User: The target is a carbonic anhydrase from Cyanobacteriota.

Target sequence: MGSRTALASRPWSKHLADPQIDPTAYVHSFANVVGDVRIQPGVSVAPGSSIRADEGTPFWIGGNVLIQHGVVIHGLETGRVLGDDDQEYSVWIGPGTCVAHLALVHGPVYLGANCFIGFRSTVLNARVGDGAVVMMHSLVQDVEIPPTNWCPPVP

Starting binder: GLSEEQRENLRMQIAQLRADEEALEELYEERFGGHHHHFSDEERQLAQAILNEIAILRRFQARFEAMLQ

Computed backbone of the complex, before any changes:
Amino acid sequence: MGSRTALASRPWSKHLADPQIDPTAYVHSFANVVGDVRIQPGVSVAPGSSIRADEGTPFWIGGNVLIQHGVVIHGLETGRVLGDDDQEYSVWIGPGTCVAHLALVHGPVYLGANCFIGFRSTVLNARVGDGAVVMMHSLVQDVEIPPTNWCPPVP
Amino acid sequence: GLSEEQRENLRMQIAQLRADEEALEELYEERFGGHHHHFSDEERQLAQAILNEIAILRRFQARFEAMLQ
């Protein structure tokens, strides 16, 4: 666990970085984005969602990610995952992934490309490989889910 | 294969994705479907975001329906 000064971690503190939001992303006016959150092209963030890099930081939100209503993305002060760029993140979300209604993603978390995090699921301290589906109302904690889980048989 | 519990879970997710898509289609028609032809840059960005979201929702619906085959 890293050392912090007494002034760190306050969400309204001037110590928090501003988010970096691509001009093509759409962040609804009733969504909350705080701290070093790097939002890539084509991302949509629905109303009522809160993306807060005010403790664990930074967050990467990959291209064409859909963050549905009431989603919370937060992260522990300690613990990091490697992103696809070999840099450390509290939360990394790969391109094309959907984080469905009321889900909680709490870093350290890596979500690969084209994943689906089912509504009202909780993902924390986990690595979810490309294409994986977390079904609704699931707890995914302290695990690594390999890529391309739940591929259906072709008839 | 998927258990029956997993199949029911997935059916409920498909139903929610369909409802989300229908709401966005209705919103798109309400905001952009009339005789009004002078959309601001902000309005065009919203229209594109809605269409992009609909496409994403359809992709996951199709994928989940295939998983239930």
């Amino acid at each position: 666990m890293g050392s912090r000064t007494a002034l760190a971690s306050r969400p309204w503190s001037k110590h928090l970085a501003d988010p970096q939001i691509d001009p093509t992303a759409y962040v609804h006016s009733f969504a909350n984005v705080v701290g070093d959150v790097r939002i890539q092209p084509g991302v949509s963030v629905a109303p009522g969602s809160s993306i807060r890099a005010d403790e664990g930081t930074p967050f990467w939100i990959g291209g064409n990610v859909l963050i549905q209503h009431g989603v919370v993305i937060h992260g522990l002060e300690t613990g990091r995952v490697l992103g696809d760029d070999d840099q450390e993140y509290s939360v990394w979300i790969g391109p094309g992934t959907c984080v469905a209604h009321l889900a909680l993603v709490h870093g350290p978390v890596y979500l690969g490309a084209n994943c689906f995090i089912g509504f009202r699921s909780t993902v924390l301290n986990a690595r979810v490989g490309d294409g994986a589906v977390v079904m609704m109302h699931s707890l995914v904690q302290d695990v690594e889910i390999p890529p391309t889980n739940w591929c259906p048989p072709v008839p | 294969g998927l258990s029956e519990e997993q199949r029911e879970n997935l059916r409920m997710q498909i139903a929610q994705l369909r409802a989300d898509e229908e709401a966005l289609e209705e919103l798109y028609e309400e905001r952009f479907g009339g005789h009004h032809h002078h959309f601001s840059d902000e309005e065009r960005q919203l229209a594109q975001a809605i269409l992009n979201e609909i496409a994403i929702l359809r992709r996951f619906q199709a994928r989940f329906e295939a998983m239930l085959q």

Advisor: All structures here, and all gains, losses and neutral effects, are computational estimates rather than measurements.

User: The first step is Q6→V + D20→L + F60→W. Binder Q6 rests on target M135 and W150, D20 hydrogen-bonds to target Q68 and H101, and F60 sits against target C98, C115 and F116. Does it help, hurt or make no difference?

Advisor: It is predicted to hurt badly. No reliable bound arrangement emerges, so the new contacts are unknown. Leucine cannot make aspartate's hydrogen bonds, and tryptophan may be too bulky, but neither is isolated. The starting design remains the baseline.

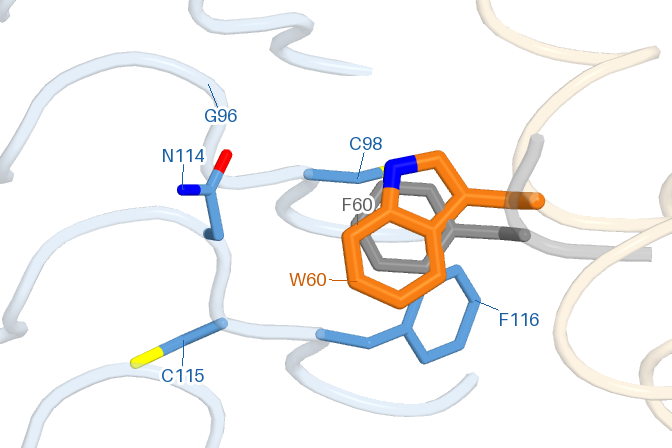
Binder F60→W near target G96, C98, N114, C115 and F116, with the old side chain gray, the new one orange and target residues blue. These views use one predicted model apiece and draw its polar contacts as dashes; the text goes by what most predictions agree on, which may be fewer bonds.

User: What would you expect from L2→D + Q6→V + F60→I? Binder L2, in the opening loop, touches target W150, as Q6 does, while F60 lies on the patch around target C98.

Advisor: Expect much weaker binding. The binder cannot be placed with confidence. A charge at position 2 and smaller side chains at 6 and 60 may all reduce nonpolar contact. The baseline stands.

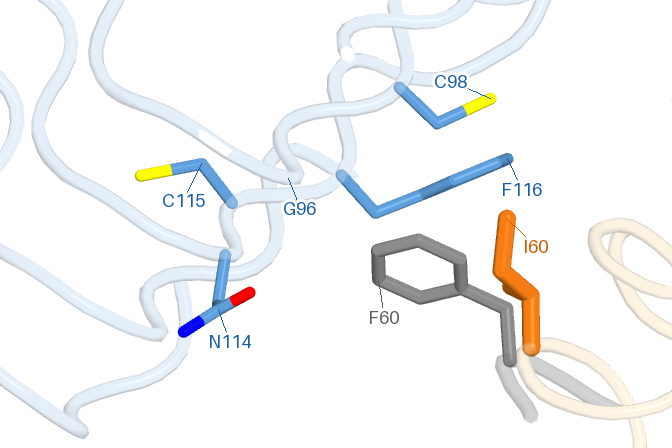
Binder F60→I beside target G96, C98, N114, C115 and F116.

User: Predict the consequence of L10→S + D20→E for target engagement. On the binder's first helix, L10 leans on target M135 and D20 bonds to target Q68 and H101.

Advisor: Predicted engagement is far weaker, so both are dropped. E20 keeps those hydrogen bonds, whereas S10 leaves M135 and only grazes target W150. Lost hydrophobic contact is the likelier cause, though the longer acid could contribute.

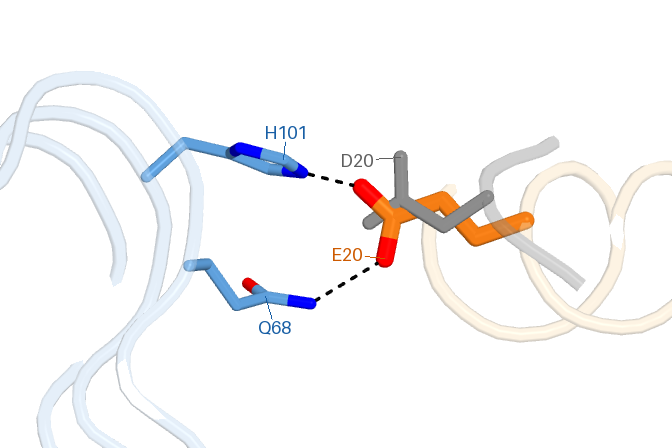
Binder D20→E with target Q68 and H101.

User: Is predicted binding enhanced by D20→H + A49→E? Binder D20 pairs with target Q68 and H101, and A49, on the second helix, lies against target Y26.

Advisor: No, it is greatly diminished in the prediction, with no trustworthy pose. Histidine may fit the polar site poorly, or glutamate may crowd the tyrosine ring. Neither is kept.

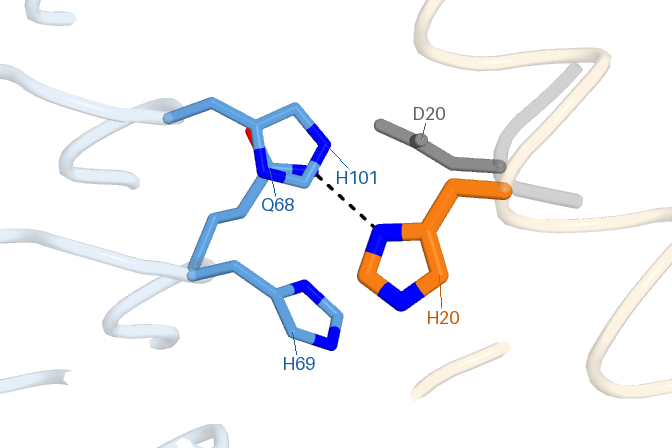
Binder D20→H with target Q68, H69 and H101.

User: Which way does computed affinity move with N9→L + L17→F + L57→V? Binder N9 touches target M135 and M136 and bonds to the M136 backbone. L17 meets target F116, and L57 meets target L66.

Advisor: Downward, by the prediction, so the baseline holds. L9 touches both methionines without the hydrogen bond, F17 stays on F116, and V57 hardly reaches L66. Binder Q6 also loses M135. Giving up the bond with no new contact in return may matter, but the mutations are not separated.

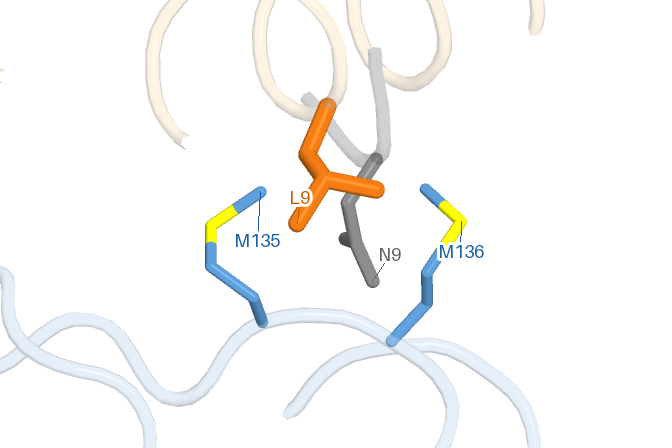
Binder N9→L against target M135 and M136.

User: Rate L2→M + F60→Y + F64→K: helpful, harmful or neutral? Binder L2 contacts target W150, F60 covers the target's C98 patch, and F64 rests on target F116 and V133.

Advisor: It is predicted to be very harmful and is discarded. No dependable pose is available to inspect. Plausibly, a hydroxyl and a charge are costly to bury on this largely nonpolar surface.

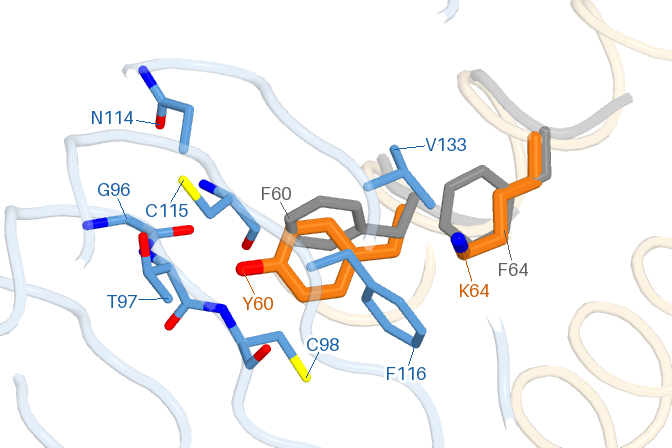
Binder F60→Y + F64→K, laid onto the earlier design's pose, with target G96, T97, C98, N114, C115, F116 and V133.

User: What should I expect from L2→W + L46→F + F60→L? These binder positions currently touch target W150, Y26 and the C98 patch, respectively.

Advisor: Expect far weaker binding, leaving the baseline unchanged. The binder again finds no convincing placement. Every step replacing F60 so far fares badly, which suggests its ring matters, although other mutations always accompany it.

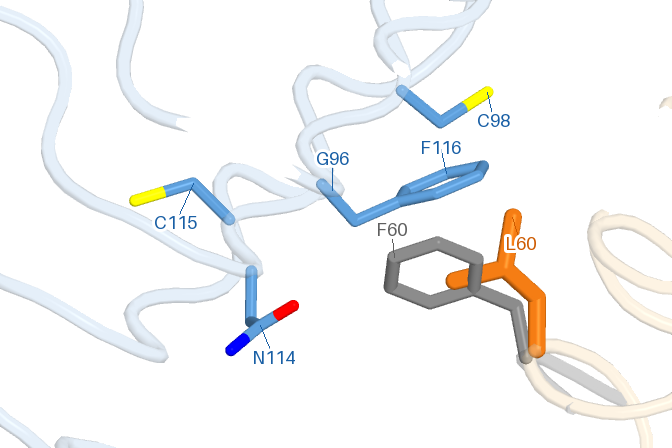
Binder F60→L, superimposed on the earlier design's pose, with target G96, C98, N114, C115 and F116.

User: Predict how L10→I + L57→F + R63→H affects engagement. Binder L10 touches target M135, L57 touches target L66, and R63 hydrogen-bonds to the backbone of target N114 and G131.

Advisor: Modelled engagement is much weaker, and the set is rejected. I10 retains M135, and F57 reaches target Q68 as well as L66. H63 trades its backbone bonds for one to target W150, which binder R59 and F60 now also touch. Histidine may be too short for the original bonds, and the extra contacts may reflect a less favorable arrangement.

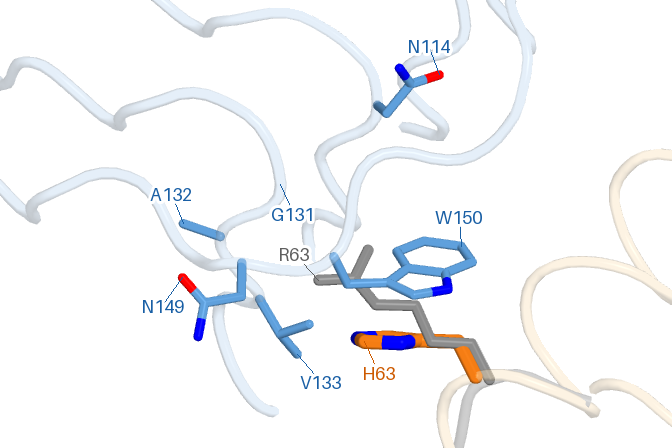
Binder R63→H among target N114, G131, A132, V133, N149 and W150.

User: Does N9→Y + Q45→N enhance predicted binding? Binder N9 bonds to the backbone of target M136, while Q45 just brushes target P23.

Advisor: No, predicted binding is essentially unaltered, and the baseline stays. Y9 loses the bond but touches target M135, M136 and W150, while N45 has no lasting contact. Elsewhere, binder M12 gains target F119 and F64 loses target V133, among other shifts. The gains may offset the losses.

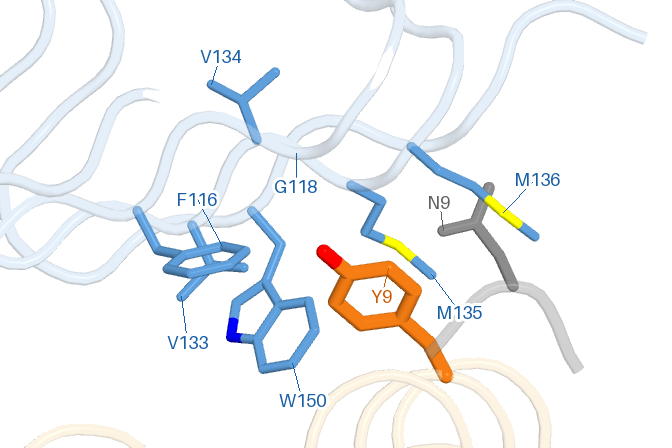
Binder N9→Y with target F116, G118, V133, V134, M135, M136 and W150.

User: Where does modelled affinity go with Q6→E + Q13→M? Binder Q6 lies on target M135 and W150, and Q13 on target F116 and M136.

Advisor: Predicted affinity goes up, making this the new baseline. E6 keeps its neighbors, adds target P152 and hydrogen-bonds to W150. M13 spans target F116, F119, M135 and M136, and binder Q16 and L17 also gain F119. Flexible, nonpolar methionine probably suits this greasy cluster better than an amide, though either mutation could be responsible.

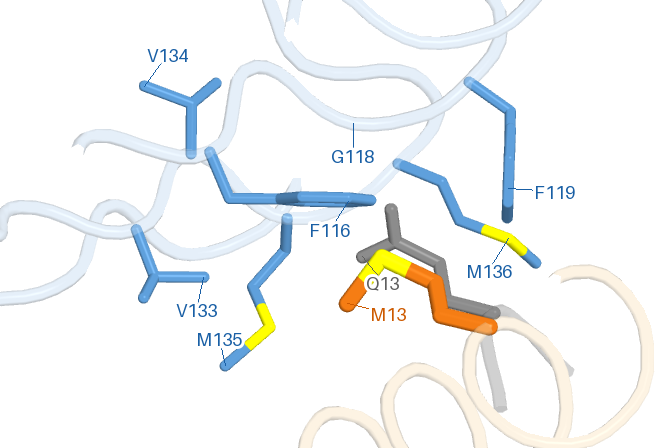
Binder Q13→M with target F116, G118, F119, V133, V134, M135 and M136.

User: How do you rate G1→E + E6→Y + I56→R? Binder G1 skims target W150, E6 bonds to it, and I56 sits against target N64 and L66.

Advisor: It is predicted to hurt severely and is not adopted. E1 has no stable partner, and Y6 retains only target M135. R56 bonds to the backbone of target G42, N64 and V65 but leaves L66. Binder L2 loses W150, and N9 loses its backbone bond. The new bonds apparently cannot repay losses along both helices.

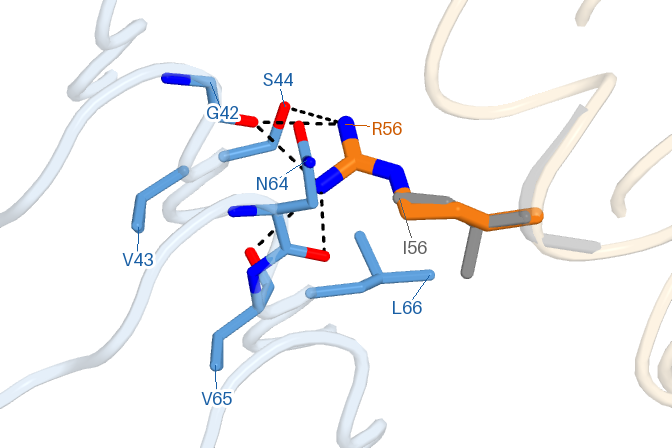
Binder I56→R near target G42, V43, S44, N64, V65 and L66.

User: What would you expect with E6→A + L17→I? Binder E6 contacts target M135, W150 and P152, and L17 contacts target F116 and F119.

Advisor: Expect roughly unchanged binding, so E6 and L17 remain. A6 scarcely reaches M135, and I17 keeps only F116. The contacts of E6 thus seem dispensable, hinting that M13 supplies much of the earlier gain.

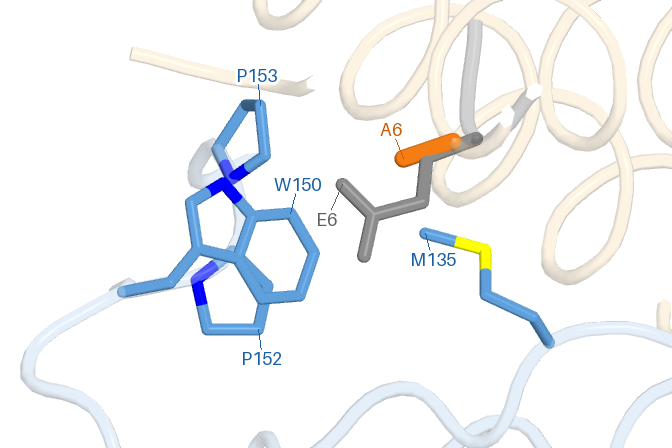
Binder E6→A with target M135, W150, P152 and P153.

User: Predict the effect of N52→R + E53→Q on engagement. Binder N52 hydrogen-bonds to target N64 and the G42 backbone, and E53 leans on target L66.

Advisor: Predicted engagement is stronger, and both mutations join the baseline. R52 bonds to the backbone of target T24 and G42, while Q53 rests on target S44 and L66. Arginine's reach may help by bridging two target loops, and a neutral amide may be easier to bury than an acid. Their shares are unresolved.

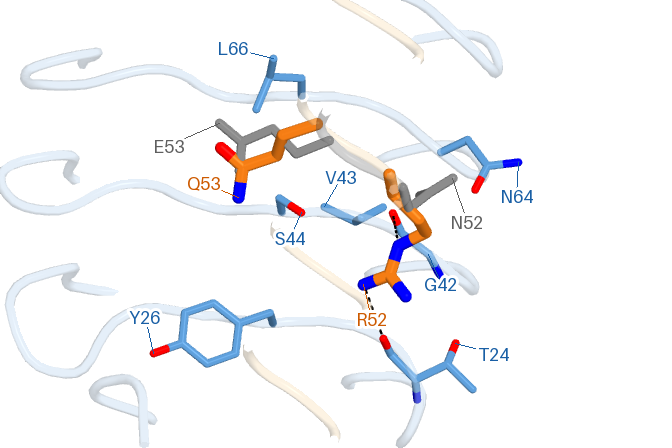
Binder N52→R + E53→Q with target T24, Y26, G42, V43, S44, N64 and L66.

User: Is computed binding enhanced by N9→W + Q16→T? Binder N9 touches target M135 and M136, bonding to the latter's backbone, and Q16 touches target F119.

Advisor: No, computed binding is diminished, and the pair is left out. T16 still meets F119, but W9 sits on target M135 and P153, giving up M136 and the bond. Binder L10 shifts from M135 to target W150. The large indole may disturb the local fit.

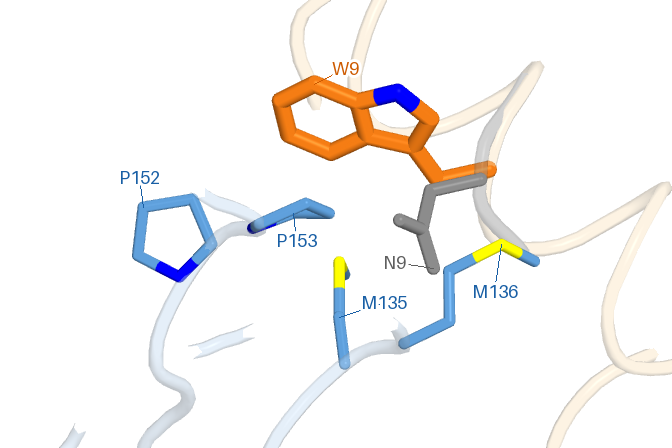
Binder N9→W beside target M135, M136, P152 and P153.

User: Which direction does predicted affinity take with L2→I + N9→W? Binder L2 has no persistent contact in this baseline, and N9 has its bond to target M136.

Advisor: Downward in the prediction, so the baseline is retained. I2 is likewise unengaged, and W9 touches target M135, M136, P152 and P153 without hydrogen bonding. Two declines sharing W9 point toward tryptophan, whose added surface seemingly fails to replace the bond as tyrosine's may.

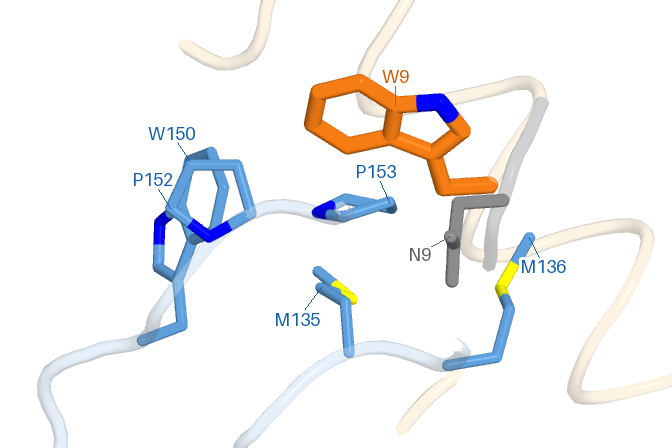
Binder N9→W with target M135, M136, W150, P152 and P153.

User: Does M12→Q + Q45→L + R63→K help, hurt or do neither? Binder M12 rests on target M136, Q45 lightly brushes target P23 and Y26, and R63 bonds to the backbone of target G131.

Advisor: It is predicted to help and becomes the baseline. Q12 stays on M136, L45 settles against target T24 and Y26, and K63 keeps the G131 bond while adding target V133. Leucine plausibly suits the tyrosine ring, and lysine offers both a donor and a nonpolar stem, but no mutation earns sole credit.

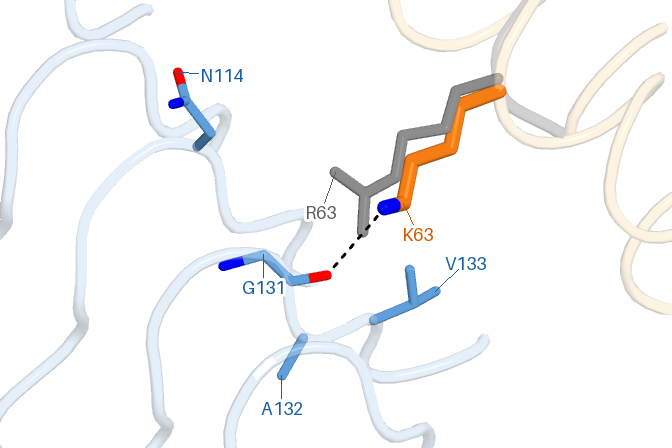
Binder R63→K with target N114, G131, A132 and V133.

User: What do you expect from Q12→M + L57→V? Binder Q12 contacts target M136, and L57 contacts target L66.

Advisor: Expect about the same binding, with no change of baseline. M12 also touches M136, while the shorter V57 only skims target L66 and Q68. Unless their effects cancel, both positions are tolerant, and the previous gain more likely comes from L45 or K63.

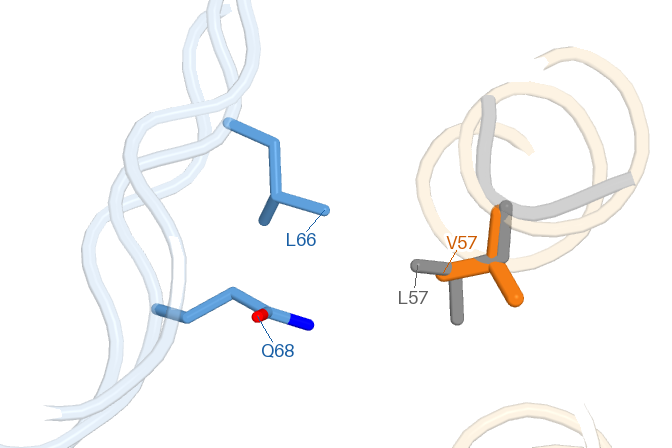
Binder L57→V near target L66 and Q68.

User: Predict what F60→H + M67→R does to engagement. Binder F60 nestles against target C98, N114, C115 and F116, and M67 grazes target V133.

Advisor: Predicted engagement is far weaker, so neither carries forward. H60 bonds to the backbone of target G96 but keeps only F116 from the old patch. R67 lands on target W150, binder E6 loses its bond there, and K63 switches its bond from target G131 to N114. A smaller, polar ring probably fills the site poorly, though R67 may also disrupt it.

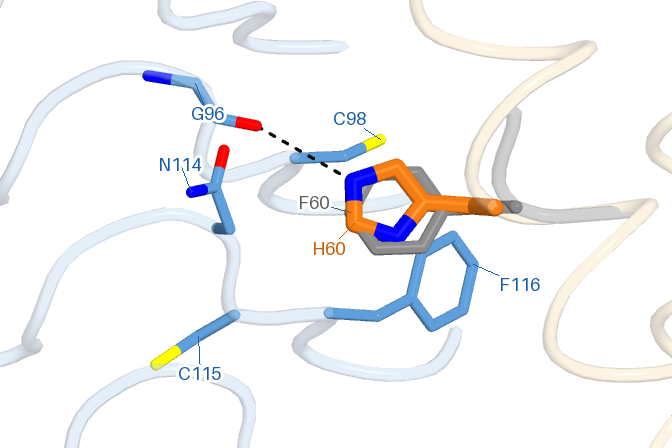
Binder F60→H with target G96, C98, N114, C115 and F116.

User: Is modelled binding enhanced by L46→Y + L57→M? Binder L46 lies against target Y26, and L57 against target L66.

Advisor: No, it is predicted to be essentially unaltered, and the baseline stands. Y46 keeps Y26, M57 makes only glancing contact with target L66 and Q68, and binder M67 gains target V133. Neither mutated position appears to require leucine's exact shape.

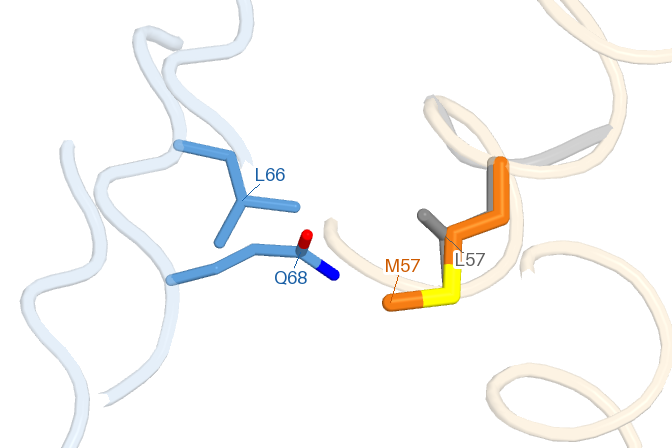
Binder L57→M beside target L66 and Q68.

User: Which design comes out best overall?

Advisor: The one carrying Q6→E + M12→Q + Q13→M + Q45→L + N52→R + E53→Q + R63→K. It is predicted to be far better than the start, with a confidently modelled interface.

Final binder: GLSEEERENLRQMIAQLRADEEALEELYEERFGGHHHHFSDEERLLAQAILRQIAILRRFQAKFEAMLQ

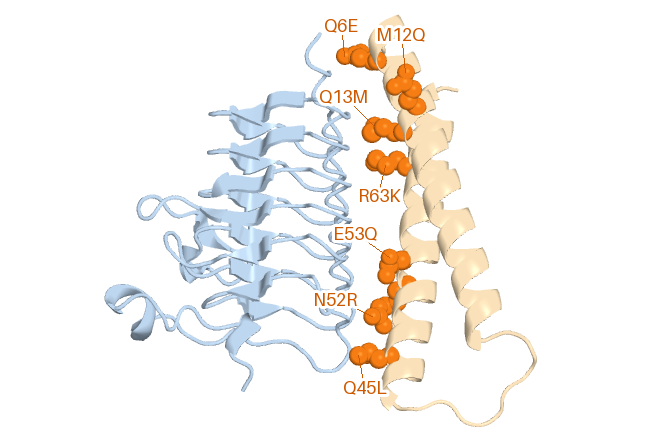
The whole final complex, with the target pale blue, the binder pale orange and side chains that differ from the start as orange spheres.

User: What does this target want from a binder?

Advisor: The predictions favor two helices laying nonpolar side chains across the target's loops, with hydrogen bonds around them. Centrally, binder L10, M13, L17, F60 and F64 cover the surface formed by target C98, F116, F119, V133, M135 and M136. Binder L45, L46 and a small A49 gather around target Y26, and I56 covers target L66.

For polar contacts, they favor binder N9 at the target's M136 backbone, D20 at target Q68 and H101, and long donors at binder 52 and 63 reaching the backbone of target T24, G42 and G131, with neutral Q53 beside R52. Binder positions 6, 12, 17, 46 and 57 appear to allow some variation.

Because the mutations come in groups, the cautions are inferences. The predictions argue against tryptophan at binder position 9, histidine at 63, leucine or histidine at 20, and polar or charged residues at 10, 49, 56 or 64. Most consistently, they disfavor replacing the phenylalanine at 60.